Engineer: The target is a gamma-glutamylcyclotransferase AIG2-like domain-containing protein from an unclassified Reichenbachiella.

Its sequence, possibly one domain of the full protein, is: MNTTQRLFVYGTLLQSHDNPYARLLRANARYLADGIFQGKLYQVDVYPGVLSSADPSHQVHGQVYEFDKANADQVLIQLDAYEGIGPDFSWPHEYVRESASIHCGEKTYTCWVYLYNRRVAEHQWIASGRFI

The starting design is a 93-residue minibinder: MIELTEEEIKFIEKFIKKYSKDLKSEDIEEFLKIAIKNGFKDLNLVSSLVKFLPSIHPEIVENSSEEEYLAYRRSKKKLAEIELELKIEKAKQ

Modelled complex:
Amino acid sequence: MNTTQRLFVYGTLLQSHDNPYARLLRANARYLADGIFQGKLYQVDVYPGVLSSADPSHQVHGQVYEFDKANADQVLIQLDAYEGIGPDFSWPHEYVRESASIHCGEKTYTCWVYLYNRRVAEHQWIASGRFI
Amino acid sequence: MIELTEEEIKFIEKFIKKYSKDLKSEDIEEFLKIAIKNGFKDLNLVSSLVKFLPSIHPEIVENSSEEEYLAYRRSKKKLAEIELELKIEKAKQ
């Protein structure tokens, strides 16, 4: 099954953030929808991270972007490096990029998500599920 | 657009020479302080340093406290942002 690649963002790549990587994403992918990831959002540092959750009441709010198939790999490699994924970074990486279901109203999309790959403390949990 | 003090030049030369083996989170933070102070006026300076700093050695990560690790990651993200901004500026010429 041939699928168009999508990325769910919830942190510093959100449309409301003005950094060159957020601009790179917007220049190479189109905004598709607001979405909800079933997970917990944590204030890792000045930037956030998410962990998946089996509890459906845990919601992380973000945005889904859709790539042309030809562009996706090139952009994702650059975003991976920004998130500390790749041959230039020690394993285990700070984030891992995995597929997840993202709920956009009554539609569900399979999207890439950058999941946090290190320990977090529960006092860092952002209960609103929204990063500002 | 390029105005560097003699001390800033010496730091950058030393930083470039150390890039492969003995670069620590503190060195990256110090570089970023200099780049922020002068970096919007001297994109060639930041580009030169970022060009010679492709990665931090794994042993720095392995032996770091969580605070040091996060400082390292915060610094690497900022360097990546600066590098991309410089590439965008160069492409406009």
């Amino acid at each position: 099954m041939n699928t168009t690649q999508r990325l769910f963002v919830y942190g510093t790549l959100l449309q409301s953030h003005d950094n060159p990587y957020a601009r790179l994403l917007r220049a190479n992918a189109r905004y598709l929808a607001d979405g909800i990831f079933q997970g917990k959002l944590y204030q890792v540092d000045v930037y956030p991270g998410v962990l998946s959750s089996a509890d459906p009441s845990h919601q992380v709010h973000g945005q889904v972007y859709e790539f042309d198939k030809a562009n996706a790999d090139q952009v994702l490699i650059q975003l991976d490096a920004y998130e500390g994924i790749g041959p230039d970074f020690s394993w285990p990486h700070e984030y891992v990029r995995e597929s997840a279901s993202i709920h956009c109203g009554e539609k569900t999309y399979t999207c890439w998500v950058y999941l946090y790959n290190r320990r977090v403390a529960e006092h860092q949990w952002i209960a609103s599920g929204r990063f500002i | 657009m390029i105005e560097l003090t003699e001390e800033e030049i010496k730091f950058i030369e030393k930083f470039i020479k150390k890039y492969s083996k003995d670069l620590k989170s503190e060195d990256i933070e110090e570089f970023l302080k200099i780049a922020i102070k002068n970096g919007f006026k001297d994109l060639n300076l930041v580009s030169s340093l970022v060009k010679f700093l492709p990665s931090i050695h794994p042993e720095i990560v392995e032996n770091s406290s969580e605070e040091e690790y996060l400082a390292y990651r915060r610094s690497k993200k900022k360097l990546a942002e600066i590098e991309l901004e410089l590439k965008i500026e160069k492409a406009k010429q």

Where does it sit on the target?

Analyst: All structures and outcomes here are computed, not measured, with binding predicted from how a model scores the interface. The target site includes a largely nonpolar patch around P20, Y21, L24 and Y82, a loop bearing D45, V46 and Y47, and a stretch from E83 to E94 that mixes acidic residues with F89 and P92. Target R23 and R118 supply positive charges. The binder lays helix 4 across this surface.

Engineer: What does the mutation R73Y, in helix 4, do?

Analyst: It scores far below the starting design, our baseline. Binder R73 forms a salt bridge with target E94 and hydrogen bonds to the backbone of target Y82 and E83. Tyrosine lacks the charge and the spread of hydrogen-bond donors, which probably explains the drop. The mutant has no reliable placement, so its own contacts are unknown.

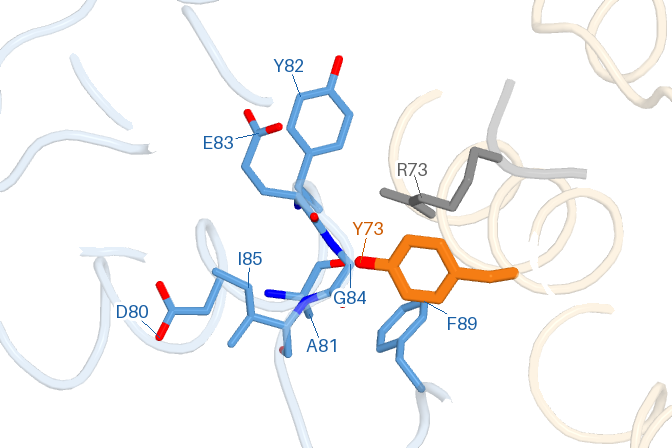
R73Y is overlaid on the baseline pose near target Y82, E83 and F89, with the old side chain gray, the new one orange and target residues blue. The close-ups each come from a single predicted structure, whose polar contacts are dashed; the discussion ignores those that don't recur across predictions.

Engineer: And R73M?

Analyst: This too is far inferior by the score, and its position on the target is uncertain. Methionine is long and flexible like arginine, but cannot replace the salt bridge to target E94 or donate hydrogen bonds to backbone carbonyls. Length alone seems insufficient.

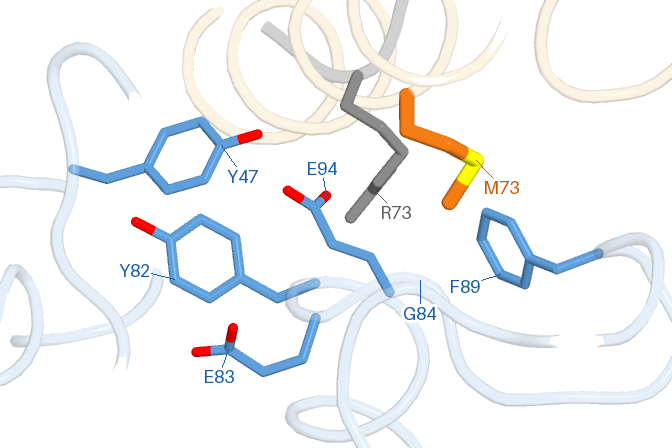
R73M is shown with target Y82, E83 and E94.

Engineer: How does R74H/K76E fare, on the same helix?

Analyst: The pair scores far below the baseline. Binder R74 lies against target D45 and V46, pairing its charge with D45, while binder K76 touches target F89. Histidine is shorter and mostly neutral, and glutamate brings negative charge toward an acidic region. Either could hurt, but the mutant gives no dependable pose and the effects cannot be separated.

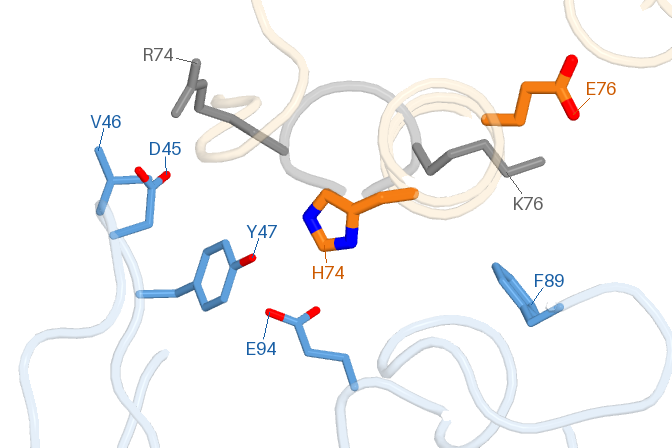
R74H/K76E is overlaid on the baseline pose beside target D45, V46 and F89.

Engineer: What about R74L alone?

Analyst: By the score it is greatly inferior. Leucine could in principle cover target V46, but it has no charge to offer target D45, and the binder is no longer placed with confidence. That suggests the salt bridge is an important part of what R74 contributes.

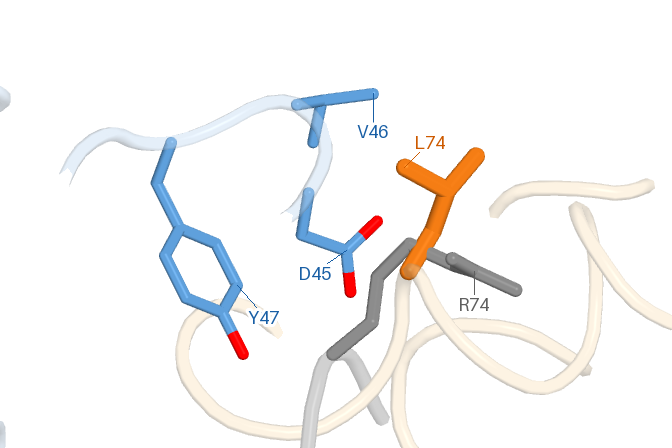
R74L appears beside target D45, V46 and Y47.

Engineer: A turn along the helix, what happens with K77M?

Analyst: It scores below the baseline. Binder K77 rests against target Y47 and Y82 and forms a salt bridge with target E83. Methionine keeps the aromatic contacts but gives up the ionic one. Lysine apparently suits this spot because its hydrocarbon stem serves the rings while its tip serves the acid.

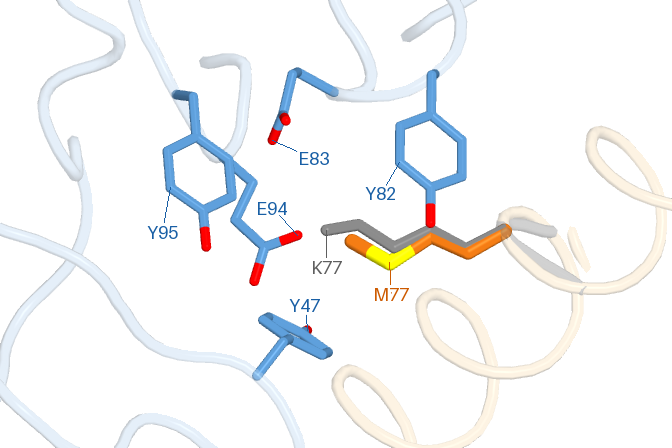
K77M is drawn with target Y47, Y82 and E83.

Engineer: And Y69V, earlier in helix 4?

Analyst: That mutant falls far below the baseline in score. Binder Y69 lies against target E94 and R118, whose long side chains can rest on a flat ring. Valine probably cannot reach them, and its branching is less favorable in a helix, though there is no trustworthy pose to check this against.

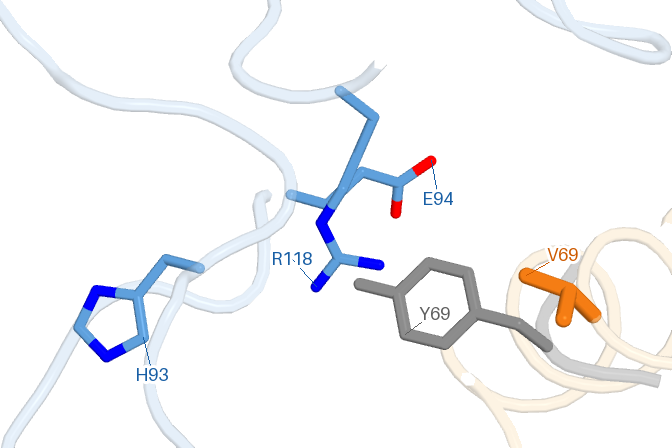
Y69V is shown near target H93, E94 and R118.

Engineer: Back at position 77, how does K77H compare?

Analyst: It is far inferior by the score, with no settled arrangement on the target. Histidine may lose both the salt bridge to target E83 and the flexible stem that fits against target Y47 and Y82. That would account for a larger penalty than methionine's.

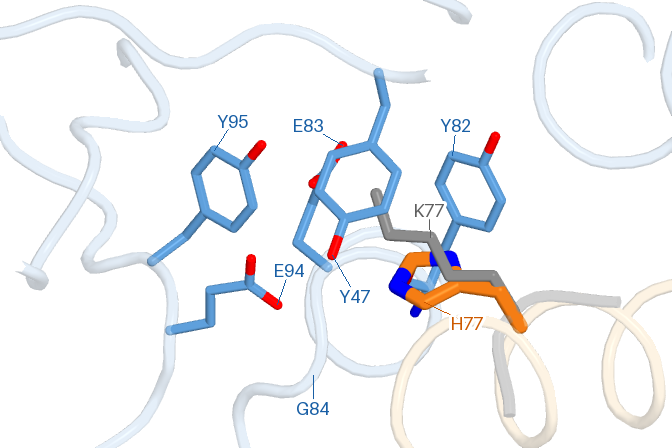
K77H appears among target Y47, Y82 and E83.

Engineer: What does P58N/R74K do, changing helices 3 and 4 together?

Analyst: It scores far below the baseline. Binder P58 only grazes target S90, whereas R74 engages target D45 and V46. Lysine preserves the charge but has less reach and a different hydrogen-bond geometry, and replacing proline could alter helix 3. The predicted complex is unreliable, and neither mutation can be blamed alone.

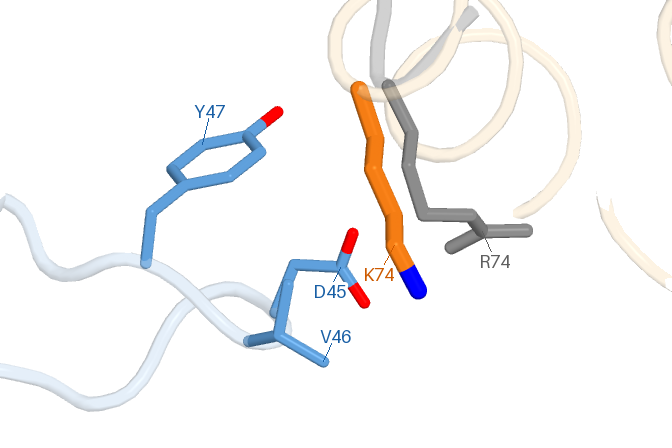
The R74K mutation is shown with target D45, V46 and Y47.

Engineer: What about I12L/H57Y, in helices 1 and 3?

Analyst: This mutant scores above the starting design and becomes the baseline. Binder position 12 has no persistent target contact before or after. Neither does H57, but Y57 lies against target F89 and S90 and hydrogen bonds to the backbone of target P92. Binder P54 also gains contact with target D88 and F89, and binder I2 with target P20. Tyrosine's ring and hydroxyl plausibly suit a loop offering both aromatic surface and exposed backbone, although its effect is not isolated from I12L.

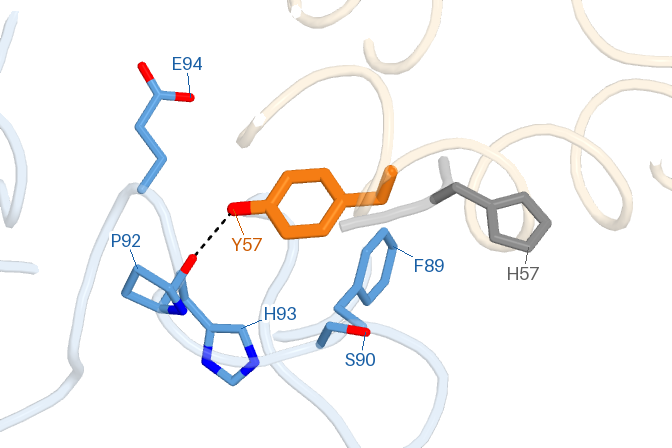
H57Y is shown near target F89, S90 and P92, with the old binder overlaid on the new pose.

Engineer: With those carried forward, what does K76M do?

Analyst: It is superior by the score and joins the baseline. Binder K76 touches target F89 and, in this background, hydrogen bonds to the backbone of target A81. Methionine makes no consistent target contact. Binder Y57 and P58 also lose touch with target S90, and Y57 loses its hydrogen bond to target P92. These losses do not explain the improvement.

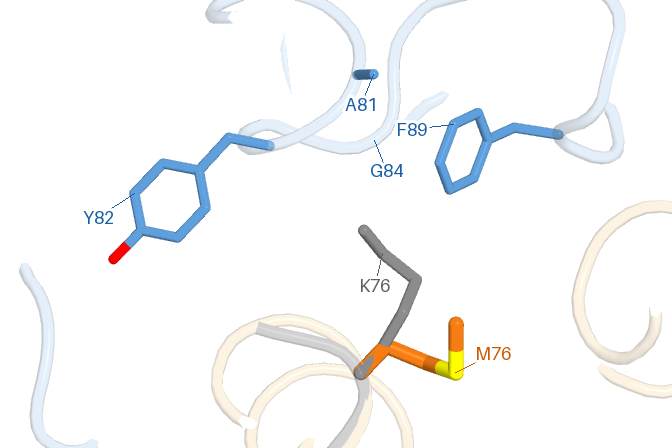
K76M is drawn beside target A81, Y82 and F89.

Engineer: How about L84E, toward the end of helix 4?

Analyst: The score drops far below the baseline's. Binder L84 nestles against target P20, Y21 and L24. Glutamate still meets P20 and Y21 but loses L24. The likely cost is poorer nonpolar coverage, together with pulling a charged group away from water onto a greasy patch.

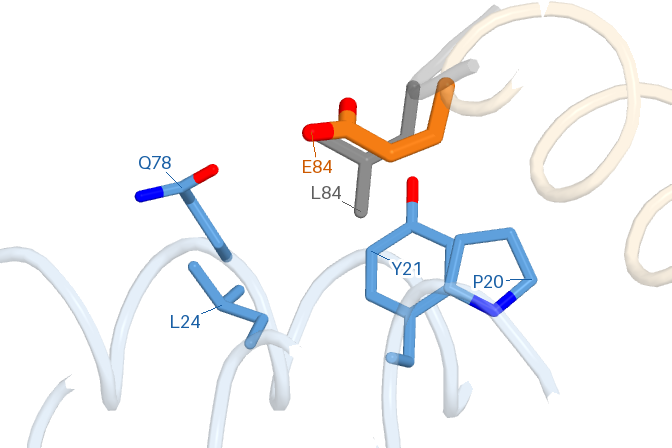
L84E is shown with target P20, Y21 and L24.

Engineer: And R73M/E85Q, both in helix 4?

Analyst: Together they are far inferior by the score. In the baseline, binder R73 engages target E94 and the Y82 backbone, while binder E85 touches target P20 and pairs with target R23. The mutations remove the charges behind those salt bridges, and no credible pose emerges. Since R73M alone is very damaging in the starting design, this says little about E85Q.

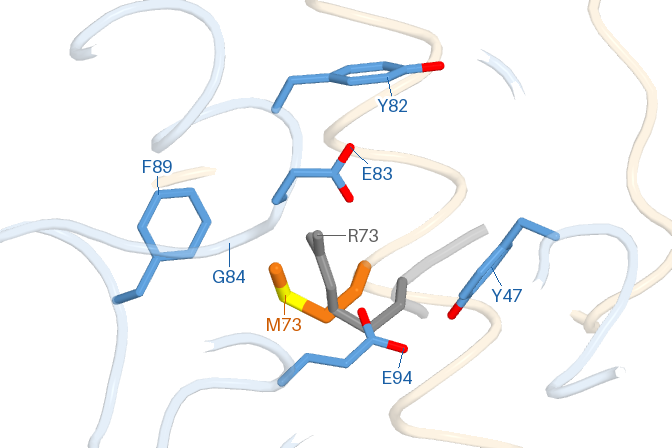
The R73M mutation is overlaid on the baseline pose near target Y82, E83 and E94.

Engineer: What does E81D do on that helix?

Analyst: It scores about level with the baseline, so E81 stays. The glutamate contacts target P20, Y21 and Y82 and hydrogen bonds to Y82. The shorter aspartate keeps all but the Y21 contact. Elsewhere, binder Y57 regains target S90 and its bond to the P92 backbone, and binder R73 bonds to the backbone of target E83. Either acid seems able to serve target Y82.

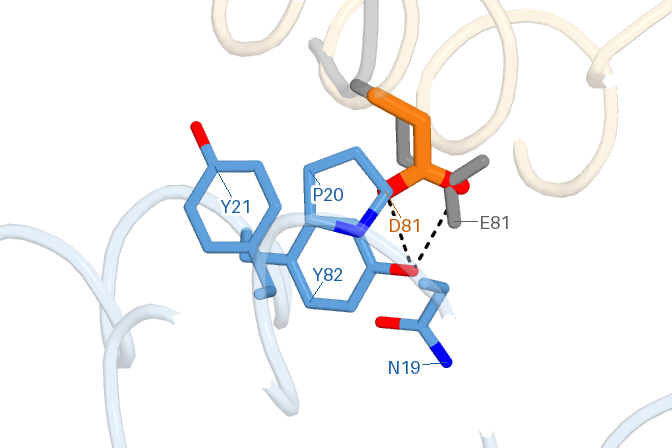
E81D appears beside target P20, Y21 and Y82.

Engineer: How does Y69M compare?

Analyst: It scores far below the baseline, and the binder cannot be positioned reliably. Methionine is longer than valine and comfortable in a helix, yet also fails to substitute. The common loss is tyrosine's hydroxyl-bearing ring, so I infer that its shape matters against target E94 and R118.

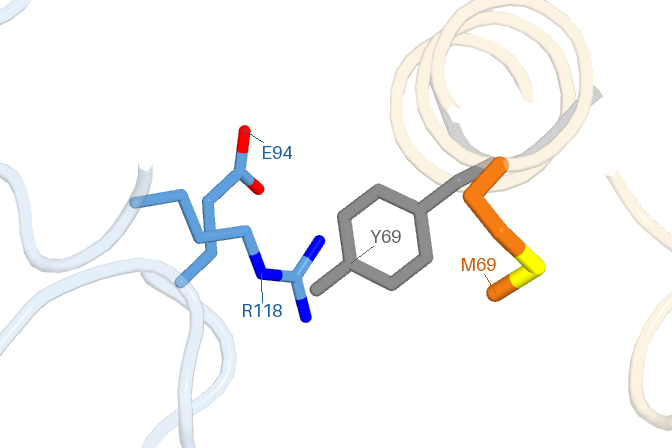
Y69M is drawn with target E94 and R118.

Engineer: In helix 3, what about S55T?

Analyst: The score is essentially unchanged, and serine is retained. Binder S55 touches target D88, with a hydrogen bond between their backbones. Threonine, with its extra methyl group, holds no lasting target contact, while binder Y57 picks up target S90. The serine's contact may be dispensable, or the changes may offset each other.

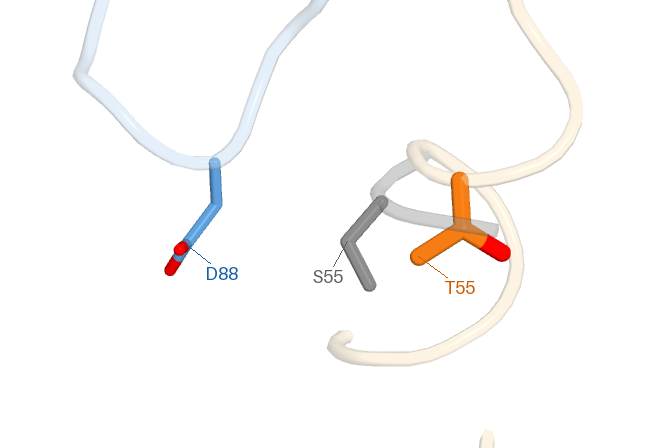
S55T is shown with target D88.

Engineer: What happens with R73N?

Analyst: It is inferior by a wide margin in score and yields no dependable complex. Asparagine can donate hydrogen bonds, but it is short and neutral. Taken with tyrosine and methionine, this suggests that linking target E94 to the target Y82 backbone calls for arginine's combination of reach, donors and charge.

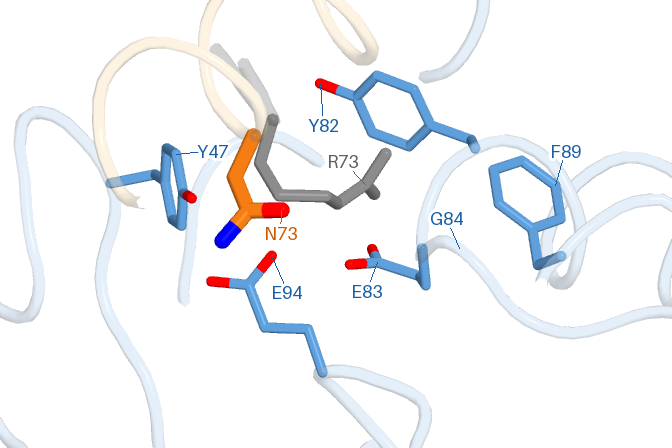
R73N appears near target Y82, E83 and E94.

Engineer: And M76Y?

Analyst: This scores above the baseline and is carried forward. Where methionine has no stable partner, binder Y76 rests against target F89. Binder Y57 also gains contact with target F89 and S90 and a hydrogen bond to the target P92 backbone. Aromatic side chains from helices 3 and 4 now meet the same phenylalanine, which plausibly steadies the binder against that loop.

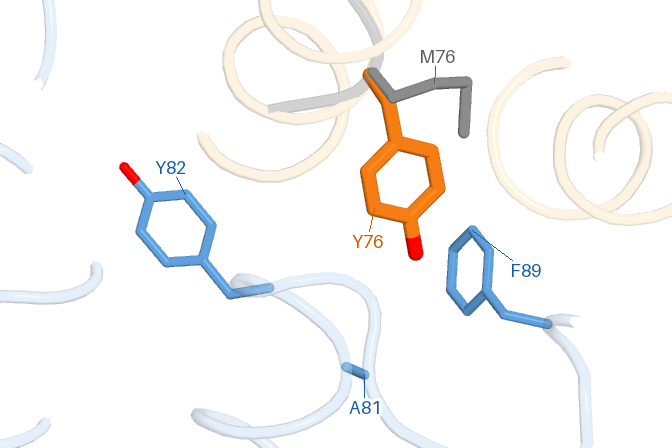
M76Y is shown beside target A81, Y82 and F89.

Engineer: What does L70Y do, in the early part of helix 4?

Analyst: It scores on a par with the baseline, which keeps leucine. Binder L70 touches target D45. Tyrosine preserves that, reaches target Y47 and hydrogen bonds to target Y116. Binder Y76 adds a bond to the backbone of target A81, while binder Y57 loses target S90. The added contacts bring no clear benefit, perhaps because the new hydrogen bonds merely replace ones to water.

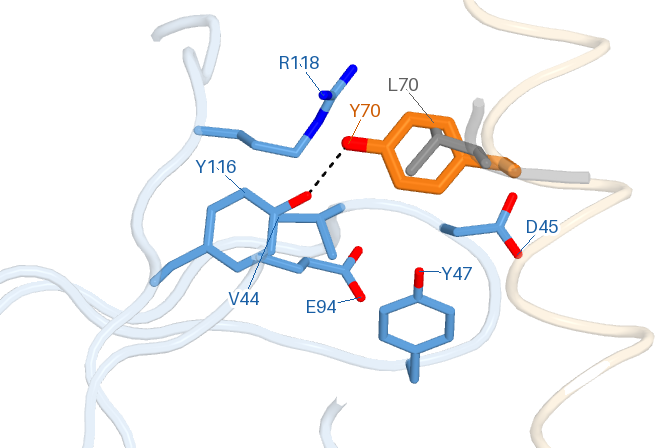
L70Y is drawn with target D45, Y47 and Y116.

Engineer: How does A80K fare, further along that helix?

Analyst: It is neither superior nor inferior by the score, and alanine stays. Both side chains contact target Y21. Lysine's stem can probably do the methyl group's job while its charged tip remains in water.

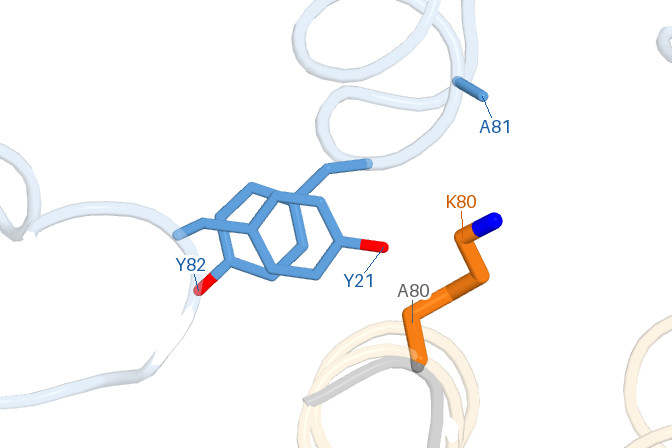
A80K appears near target Y21, A81 and Y82.

Engineer: Which design is best overall?

Analyst: The one carrying I12L/H57Y/K76Y, with position 76 reached by way of methionine. It scores far above the starting design, and its interface is predicted with confidence.

Its sequence is: MIELTEEEIKFLEKFIKKYSKDLKSEDIEEFLKIAIKNGFKDLNLVSSLVKFLPSIYPEIVENSSEEEYLAYRRSYKKLAEIELELKIEKAKQ

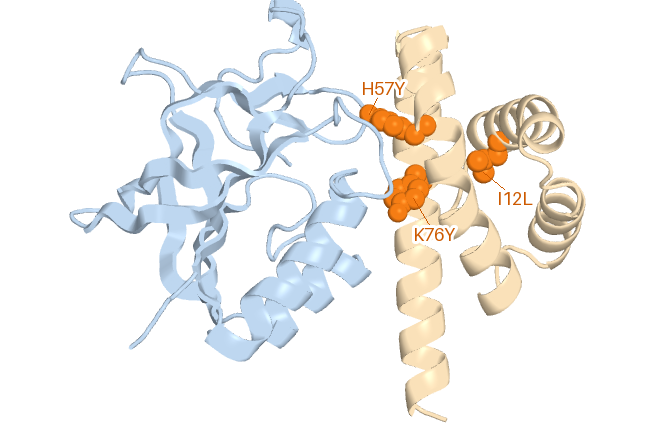
The whole final complex has the target in pale blue and the binder in pale orange, with the I12L/H57Y/K76Y side chains as orange spheres.

Engineer: So what does this target want from a binder?

Analyst: The predictions favor a helix presenting long, positive side chains to the target's acids: binder R73 to target E94 and the Y82 and E83 backbone, binder R74 to target D45, and binder K77 to target E83. They also favor tyrosine at binder position 69 against target E94 and R118, and a nonpolar residue such as leucine at 84 against target P20, Y21 and L24.

Around that core, the preferred design brings binder Y57 and Y76 to the target's F89 loop, though Y57's benefit is seen only together with I12L. Either acid at binder position 81 can hydrogen bond to target Y82, and binder positions 55, 70 and 80 tolerate the substitutions tried. For predicted binding, avoid removing the positive charges at binder positions 73, 74 and 77, replacing the ring at 69 with an aliphatic chain, or putting an acid at 84.